The target was an Imm32 family immunity protein from Brevundimonas sp.

Target sequence: MPAATPEDQKAVSEIYDALWALVDRRTQPEQFPEFVATRHHENAVELAGNTDGLLLLAAYALRTAMAKHEGYHEHIDEVAFAKAGSVSVIISRL

Starting nanobody, numbered sequentially along the chain: QVQLVESGGGLVQAGGSLRLSCAASGRTSRIIIMGWFRQAPGKEREFVAAITRFRGRTYYADSVKGRFTISRDNAKNTVYLQMNSLKPEDTAVYYCAASDIGIRYYDSPDEYNYWGQGTQVTVSS

The two are predicted to dock like this:
Amino acid sequence: MPAATPEDQKAVSEIYDALWALVDRRTQPEQFPEFVATRHHENAVELAGNTDGLLLLAAYALRTAMAKHEGYHEHIDEVAFAKAGSVSVIISRL
Amino acid sequence: QVQLVESGGGLVQAGGSLRLSCAASGRTSRIIIMGWFRQAPGKEREFVAAITRFRGRTYYADSVKGRFTISRDNAKNTVYLQMNSLKPEDTAVYYCAASDIGIRYYDSPDEYNYWGQGTQVTVSS
């Protein structure tokens, strides 16, 4: 896919900031992100989460899409926001 | 932008205790992990402890397990390091560190993108 124009880059950045603003508003002691990645069959992976976990997944994907360098990647596991028992997920920029 | 400010360092006799604090400010809601590293003169910065934001999972270097406890006050965006049974080899500058990106190794300083200025801990014999 061709590199994004400056206008497209600005639009994606605005979406990313709005998404984080939503995550910030929703984060409460009793209501925090849940996310689990499960390998079901050799050809399927399930990515499951509550609303906040899925919003964070989307935010990580957007940040990775905006990365300047091929090979930029982020890990989603129990260090980040995944539950214990989740398979580790790597989101990478090709 | 995240700013980290350490406090609580000082001089303490061997066997004593000290509690370090690290206050985070700025866009702190994106932080996923905070931790402590330390550096003695002439040595590389080494991992001490880390705590995750969302589930409070803790990690410790072998050299401090059972003596140090990391904890977090989510309301204050502050992380603490309780250091008990201090030894002269614990003498170092202690740095608070944080990451707002998904990292691979919690015990590698290269993985953390925000750092405090450090606080000196000196343990006398």

All structures were computer models, and all binding effects were predicted from them rather than measured.

Engineered into the starting nanobody, the R55->G swap was predicted to loosen binding greatly. In CDR2, R55 had hydrogen-bonded to the backbone of target P33, F81 and A82 and rested against K83. Glycine has no side chain to do this, and the mutant could not be placed reliably.

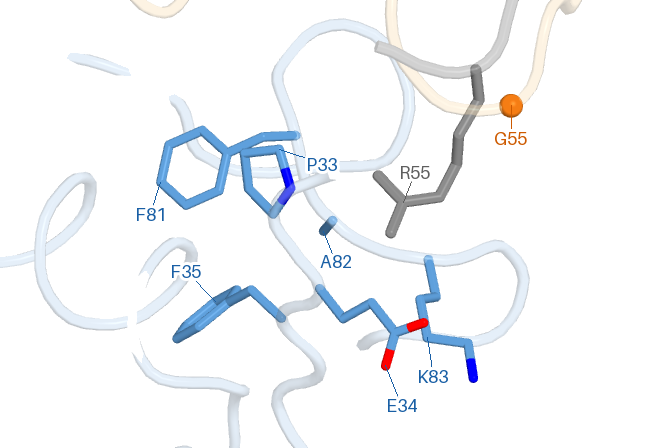
R55->G near target P33, F81, A82 and K83, with the old side chain gray, the new one orange and target residues blue. The close-ups each come from a single predicted structure, whose polar contacts are dashed; the discussion ignores those that don't recur across predictions.

Within the binder, T52->I/I101->L/I103->A sharply decreased predicted affinity. Binder T52 (CDR2) and I103 (CDR3) had both touched target V79, while I101 lay against target R63 and E74. Reshaping these side chains may have spoiled the fit, but no dependable complex emerged to show which swap mattered.

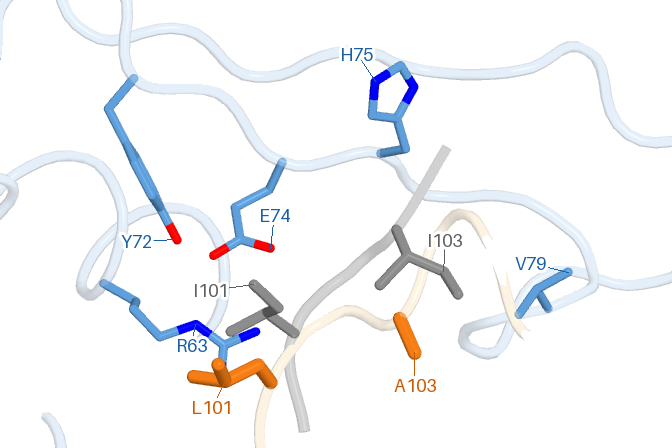
I101->L/I103->A near target R63, E74 and V79.

Against the current lead, still the starting design, the I32->F mutant lost heavily on predicted affinity. I32 in CDR1 had sat against target A80. The binding mode became uncertain, suggesting that this spot could not accommodate a rigid aromatic ring.

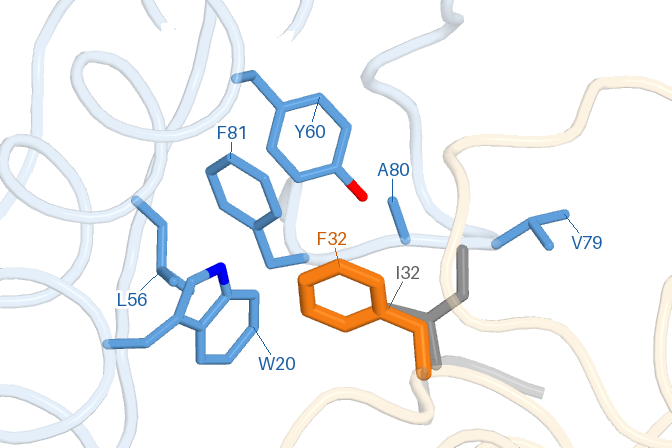
I32->F near target W20, A80 and F81.

I33->S/R55->F/I101->D, when placed in the current lead, shifted predicted binding far in the unfavorable direction, leaving no credible pose. Serine shortened the nonpolar side chain facing target V79, phenylalanine could not supply the hydrogen bonds of binder R55, and aspartate put negative charge near target E74. Any of these could have contributed.

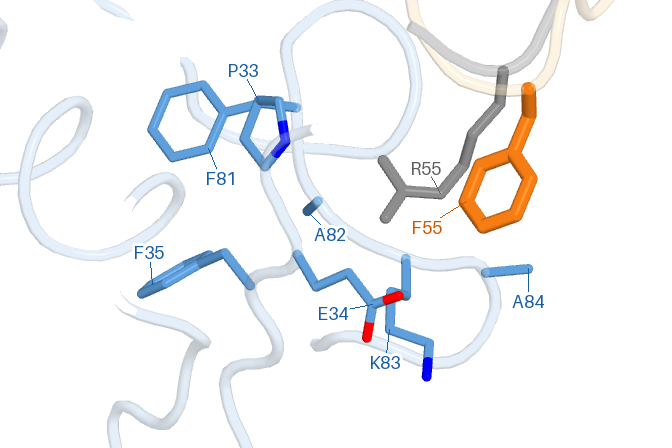
R55->F, laid onto the earlier design's pose, near target P33, F81 and K83.

Introducing R55->N/I101->R/G102->S gave much looser predicted binding and no settled arrangement. Asparagine is polar but lacks arginine's reach. In CDR3, the backbone of G102 had hydrogen-bonded to target E74 and to the backbone of H75, a pairing that serine might disturb. The individual effects were not separable.

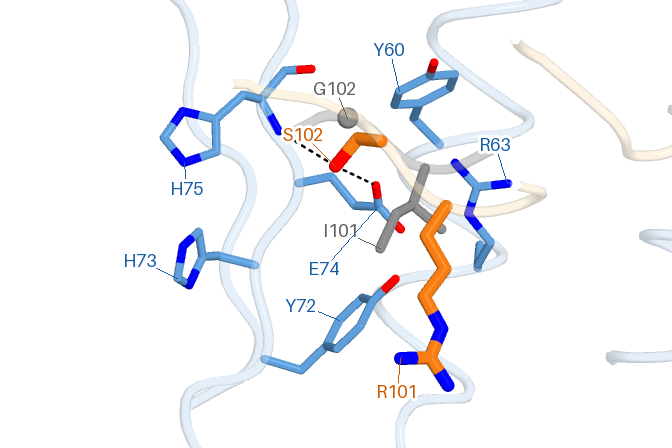
G102->S/I101->R near target R63, E74 and H75.

Engineered into the current lead, S29->K/R30->I/G102->L loosened modelled binding. In CDR1, K29 replaced a hydrogen bond to target D24 with a salt bridge, while I30 still touched target W20 but gave up the salt bridge to D17. Binder L102 nestled against target Y60, E74, H75, I76, A80 and F81, yet lost the backbone pairing with H75. Binder I32 and R53 gained contacts, whereas I33 and F54 lost some. The added nonpolar contact apparently did not repay the losses.

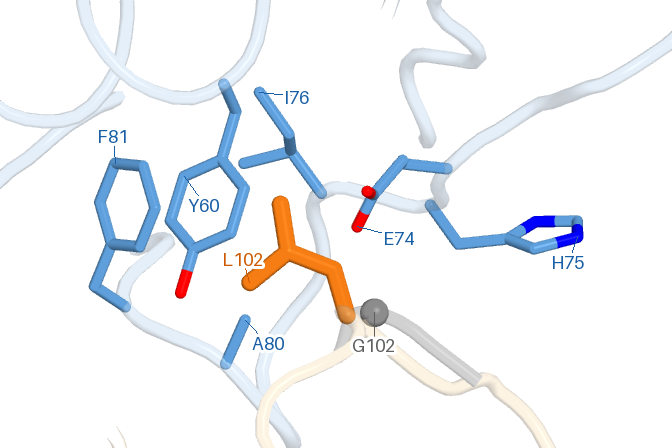
G102->L near target Y60, H75, I76 and F81.

Within the binder, R55->L/G56->R/I101->G decreased expected affinity steeply, and the complex was poorly defined. Leucine offered no side-chain hydrogen bonds, and glycine removed the side chain facing target R63 and E74. Binder G56 had made no lasting contact, and an arginine there evidently did not compensate.

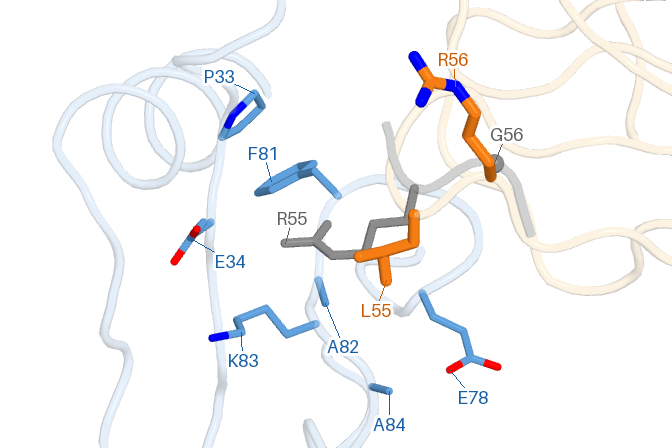
R55->L/G56->R, laid onto the earlier design's pose, near target P33, F81 and K83.

Against the current lead, the R55->V mutant lost by a wide margin on predicted affinity and had no trustworthy pose. Short, branched and nonpolar, valine could not replace arginine's bonds to the target backbone.

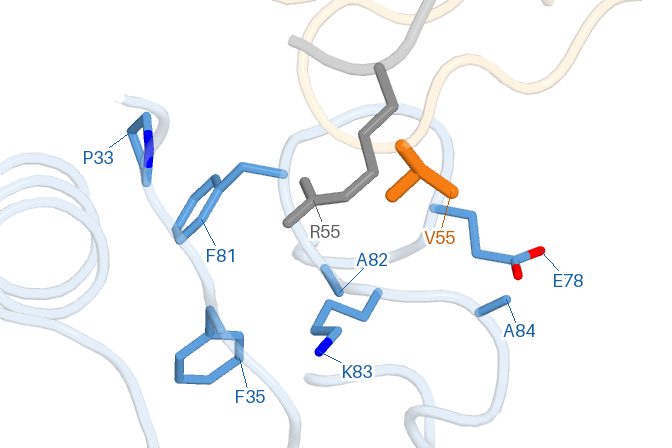
R55->V near target P33, F81, A82 and K83.

R55->G/G102->S, when placed in the current lead, shifted computed binding very unfavorably. R55->G alone had already made the complex uncertain, so the same result here revealed little about serine beside target E74 and H75.

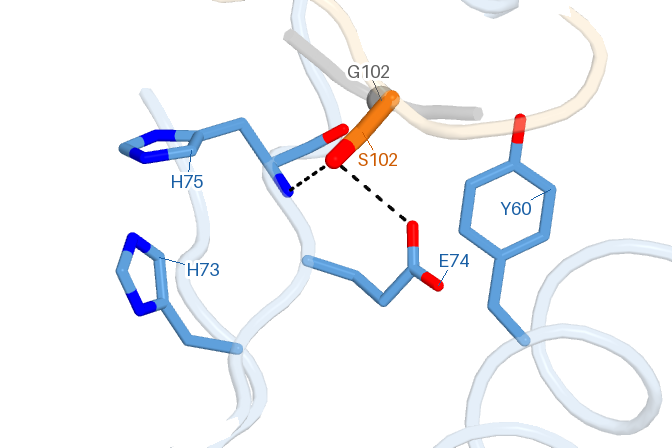
G102->S near target E74 and H75.

Introducing R57->Y/R104->H gave tighter predicted binding. In CDR2, Y57 gave up a salt bridge to target E78 but lay against E78 and A84 and hydrogen-bonded to the A84 backbone. In CDR3, H104 kept the contact with target H75 and added a hydrogen bond to D77. Binder Y59 also gained a hydrogen bond to target E78, while I33 slipped from V79. The new hydrogen bonds plausibly outweighed the lost charge pair, although neither swap was tested alone. This mutant became the current lead.

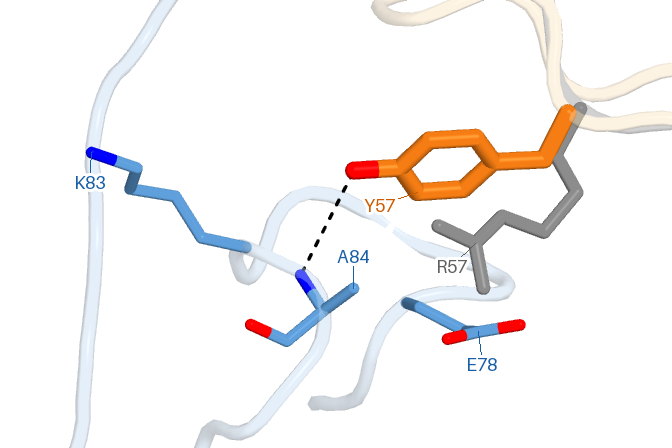
R57->Y near target E78, K83 and A84.

Engineered into the current lead, R55->L was predicted to loosen binding severely, with no reliable placement. Leucine is larger than valine but equally unable to hydrogen-bond through its side chain, so nonpolar bulk of this kind seemed insufficient near target P33, F81 and A82.

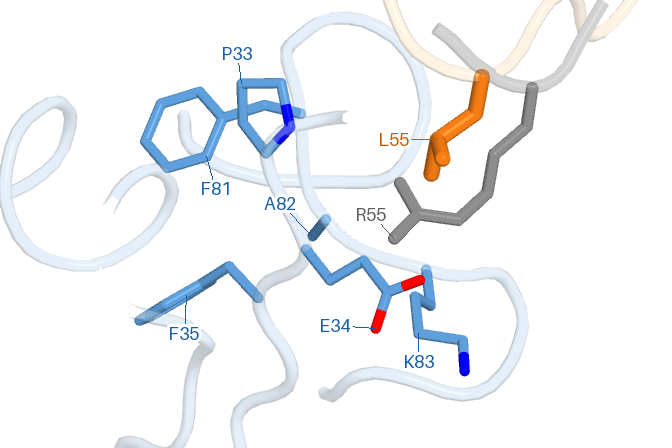
R55->L near target P33, F81 and A82.

Within the binder, Y57->R/G102->S/H104->R greatly decreased predicted affinity. The two reversions removed the side chains bonding to target A84 and D77 and left the starting sequence with only G102->S. Because the start had a defined pose and this mutant did not, serine was implicated, perhaps through disturbed backbone pairing with target H75. Size alone was an unlikely cause, since the L102 mutant had kept a pose.

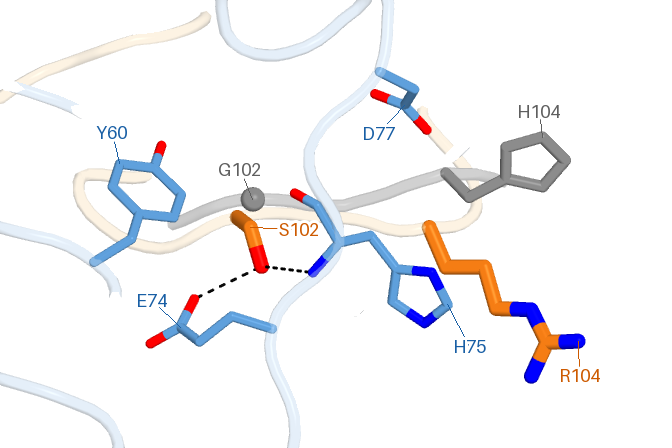
G102->S/H104->R near target E74, H75 and D77.

Against the current lead, the T52->F/Y57->E/D100->A mutant lost heavily on expected affinity and could not be positioned with confidence. Phenylalanine may have crowded target V79, and glutamate brought a like charge toward target E78. Binder D100 had bonded to target R63 through its backbone, which alanine retains, so that swap's role was unclear.

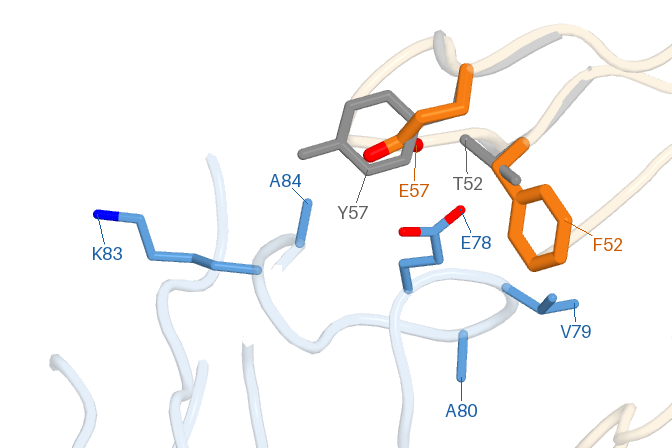
Y57->E/T52->F, laid onto the earlier design's pose, near target E78, V79 and A84.

R30->Y/I32->W/H104->Y, when placed in the current lead, shifted predicted binding strongly for the worse, leaving the pose unresolved. The replaced side chains had touched target W20, A80, and H75 with D77, respectively. Tryptophan at binder position 32 echoed the earlier phenylalanine and may have been too bulky, though either tyrosine could share the blame.

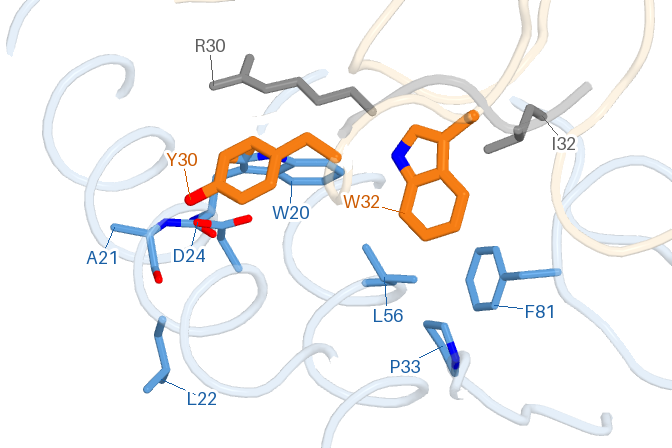
R30->Y/I32->W near target W20, L56 and F81.

Introducing R55->Y gave tighter modelled binding. Arginine's hydrogen bonds were exchanged for one to the backbone of target F35, and the ring lay against target F32, F81, A82 and K83. Binder Y57 also reached target K83, and Y106 reached V79. Like arginine, and unlike the other residues tried here, tyrosine combines long reach with a hydrogen-bonding tip, and its ring probably added a closer fit. It was carried into the current lead.

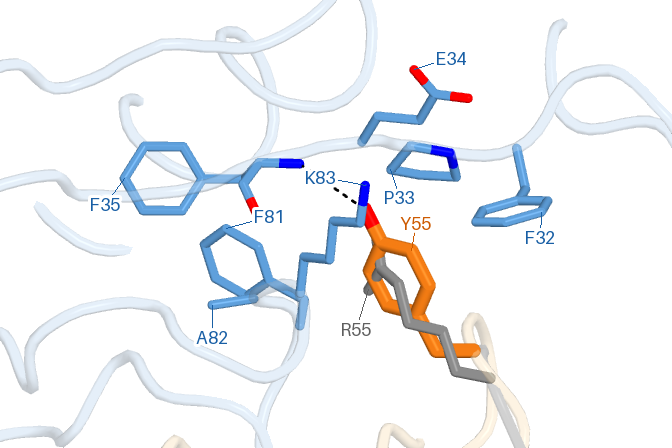
R55->Y near target F32, F35, F81 and K83.

Engineered into the current lead, Y57->S loosened predicted binding. Serine kept a hydroxyl but was apparently too short to reach target E78, K83 or A84. Binder Y55 and Y59 also lost their hydrogen bonds, and I103 left target V79, suggesting that Y57 steadied its neighbors.

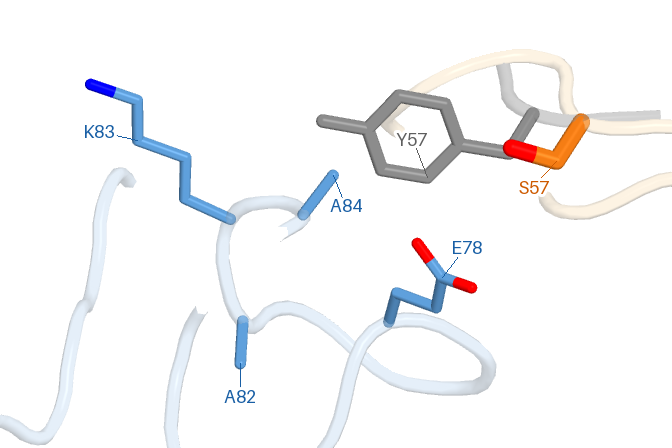
Y57->S near target E78, K83 and A84.

Within the binder, S29->N/I33->L/I101->R increased predicted affinity. N29 touched target D24 as serine had, L33 firmed up a marginal contact with target V79, and R101 lay against target Y72 instead of R63. Binder R53 gained a salt bridge to target D24, and Y59 settled against E78. No single swap could be credited, but I101->R, part of an earlier losing mutant, was evidently tolerated here. All three entered the current lead.

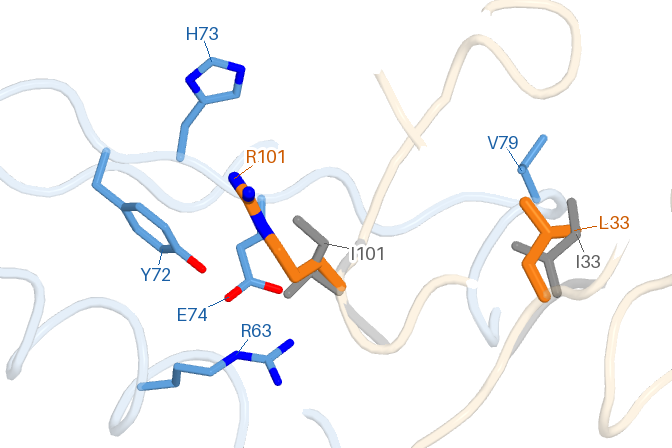
I101->R/I33->L near target R63, Y72 and V79.

Against the current lead, the Y57->F mutant lost on predicted affinity. The ring still touched target E78 and A84, but the hydrogen bond to the A84 backbone and the K83 contact disappeared. Binder Y55 lost its bond to target F35, and Y59 disengaged from E78. Since only a hydroxyl was removed, that group likely anchored this part of CDR2.

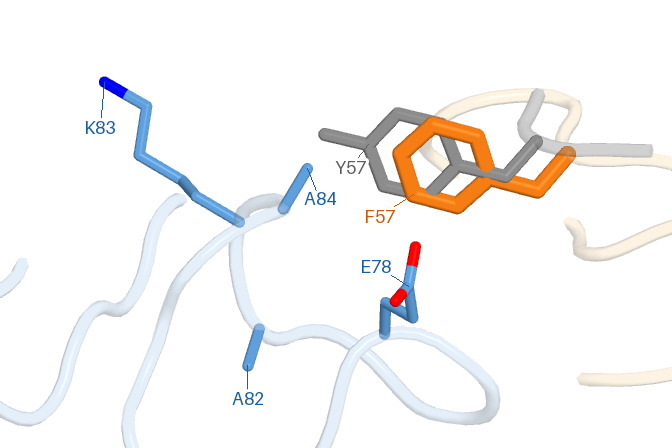
Y57->F near target E78, K83 and A84.

T52->Y/I103->Q, when placed in the current lead, shifted predicted binding very unfavorably. Y52 still touched target V79, while Q103 traded faint contacts around that residue for one with target Y72. The binder moved: N29 and F54 gained contacts, but I32, L33 and R53 lost theirs with target A80, V79 and D24. Either the larger ring or the polar glutamine may have displaced it.

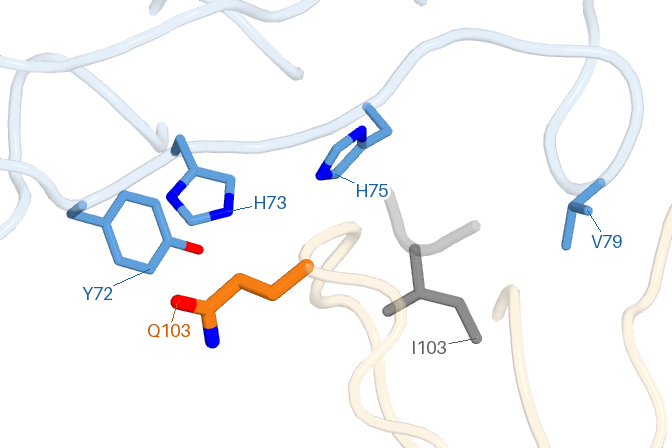
I103->Q near target Y72, H75 and V79.

The best design carried S29->N/I33->L/R55->Y/R57->Y/I101->R/R104->H and was predicted to bind far better than the start, with a confidently modelled interface.

Final sequence: QVQLVESGGGLVQAGGSLRLSCAASGRTNRIILMGWFRQAPGKEREFVAAITRFYGYTYYADSVKGRFTISRDNAKNTVYLQMNSLKPEDTAVYYCAASDRGIHYYDSPDEYNYWGQGTQVTVSS

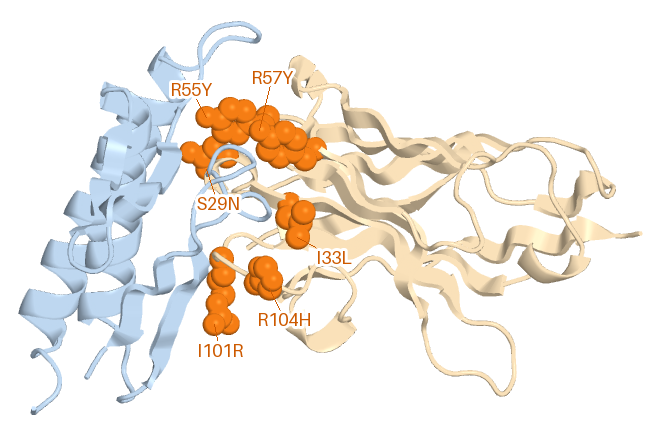
The final complex, with the target pale blue, the binder pale orange and side chains differing from the start as orange spheres.

The predictions favored long CDR2 side chains able to hydrogen-bond to the target backbone: tyrosine at binder position 55, reaching target F35, and at 57, reaching target A84. Beside them, binder F54 covered target F32, P33, L56 and F81, and Y59 bonded to target E78. Around target V79 and A80, the favored designs kept modest side chains at binder positions 32, 33, 52 and 103. In CDR3 they retained G102 for backbone pairing with target H75, with R101 against target Y72 and H104 bonded to D77, though those two swaps were only tested with others. Binder R27, R30 and R53 met target D17 and D24 with positive charge.

The predictions argued against short or purely nonpolar residues at binder position 55, removing the ring or hydroxyl at 57, replacing G102, and placing an aromatic ring at 32 or, less certainly, at 52.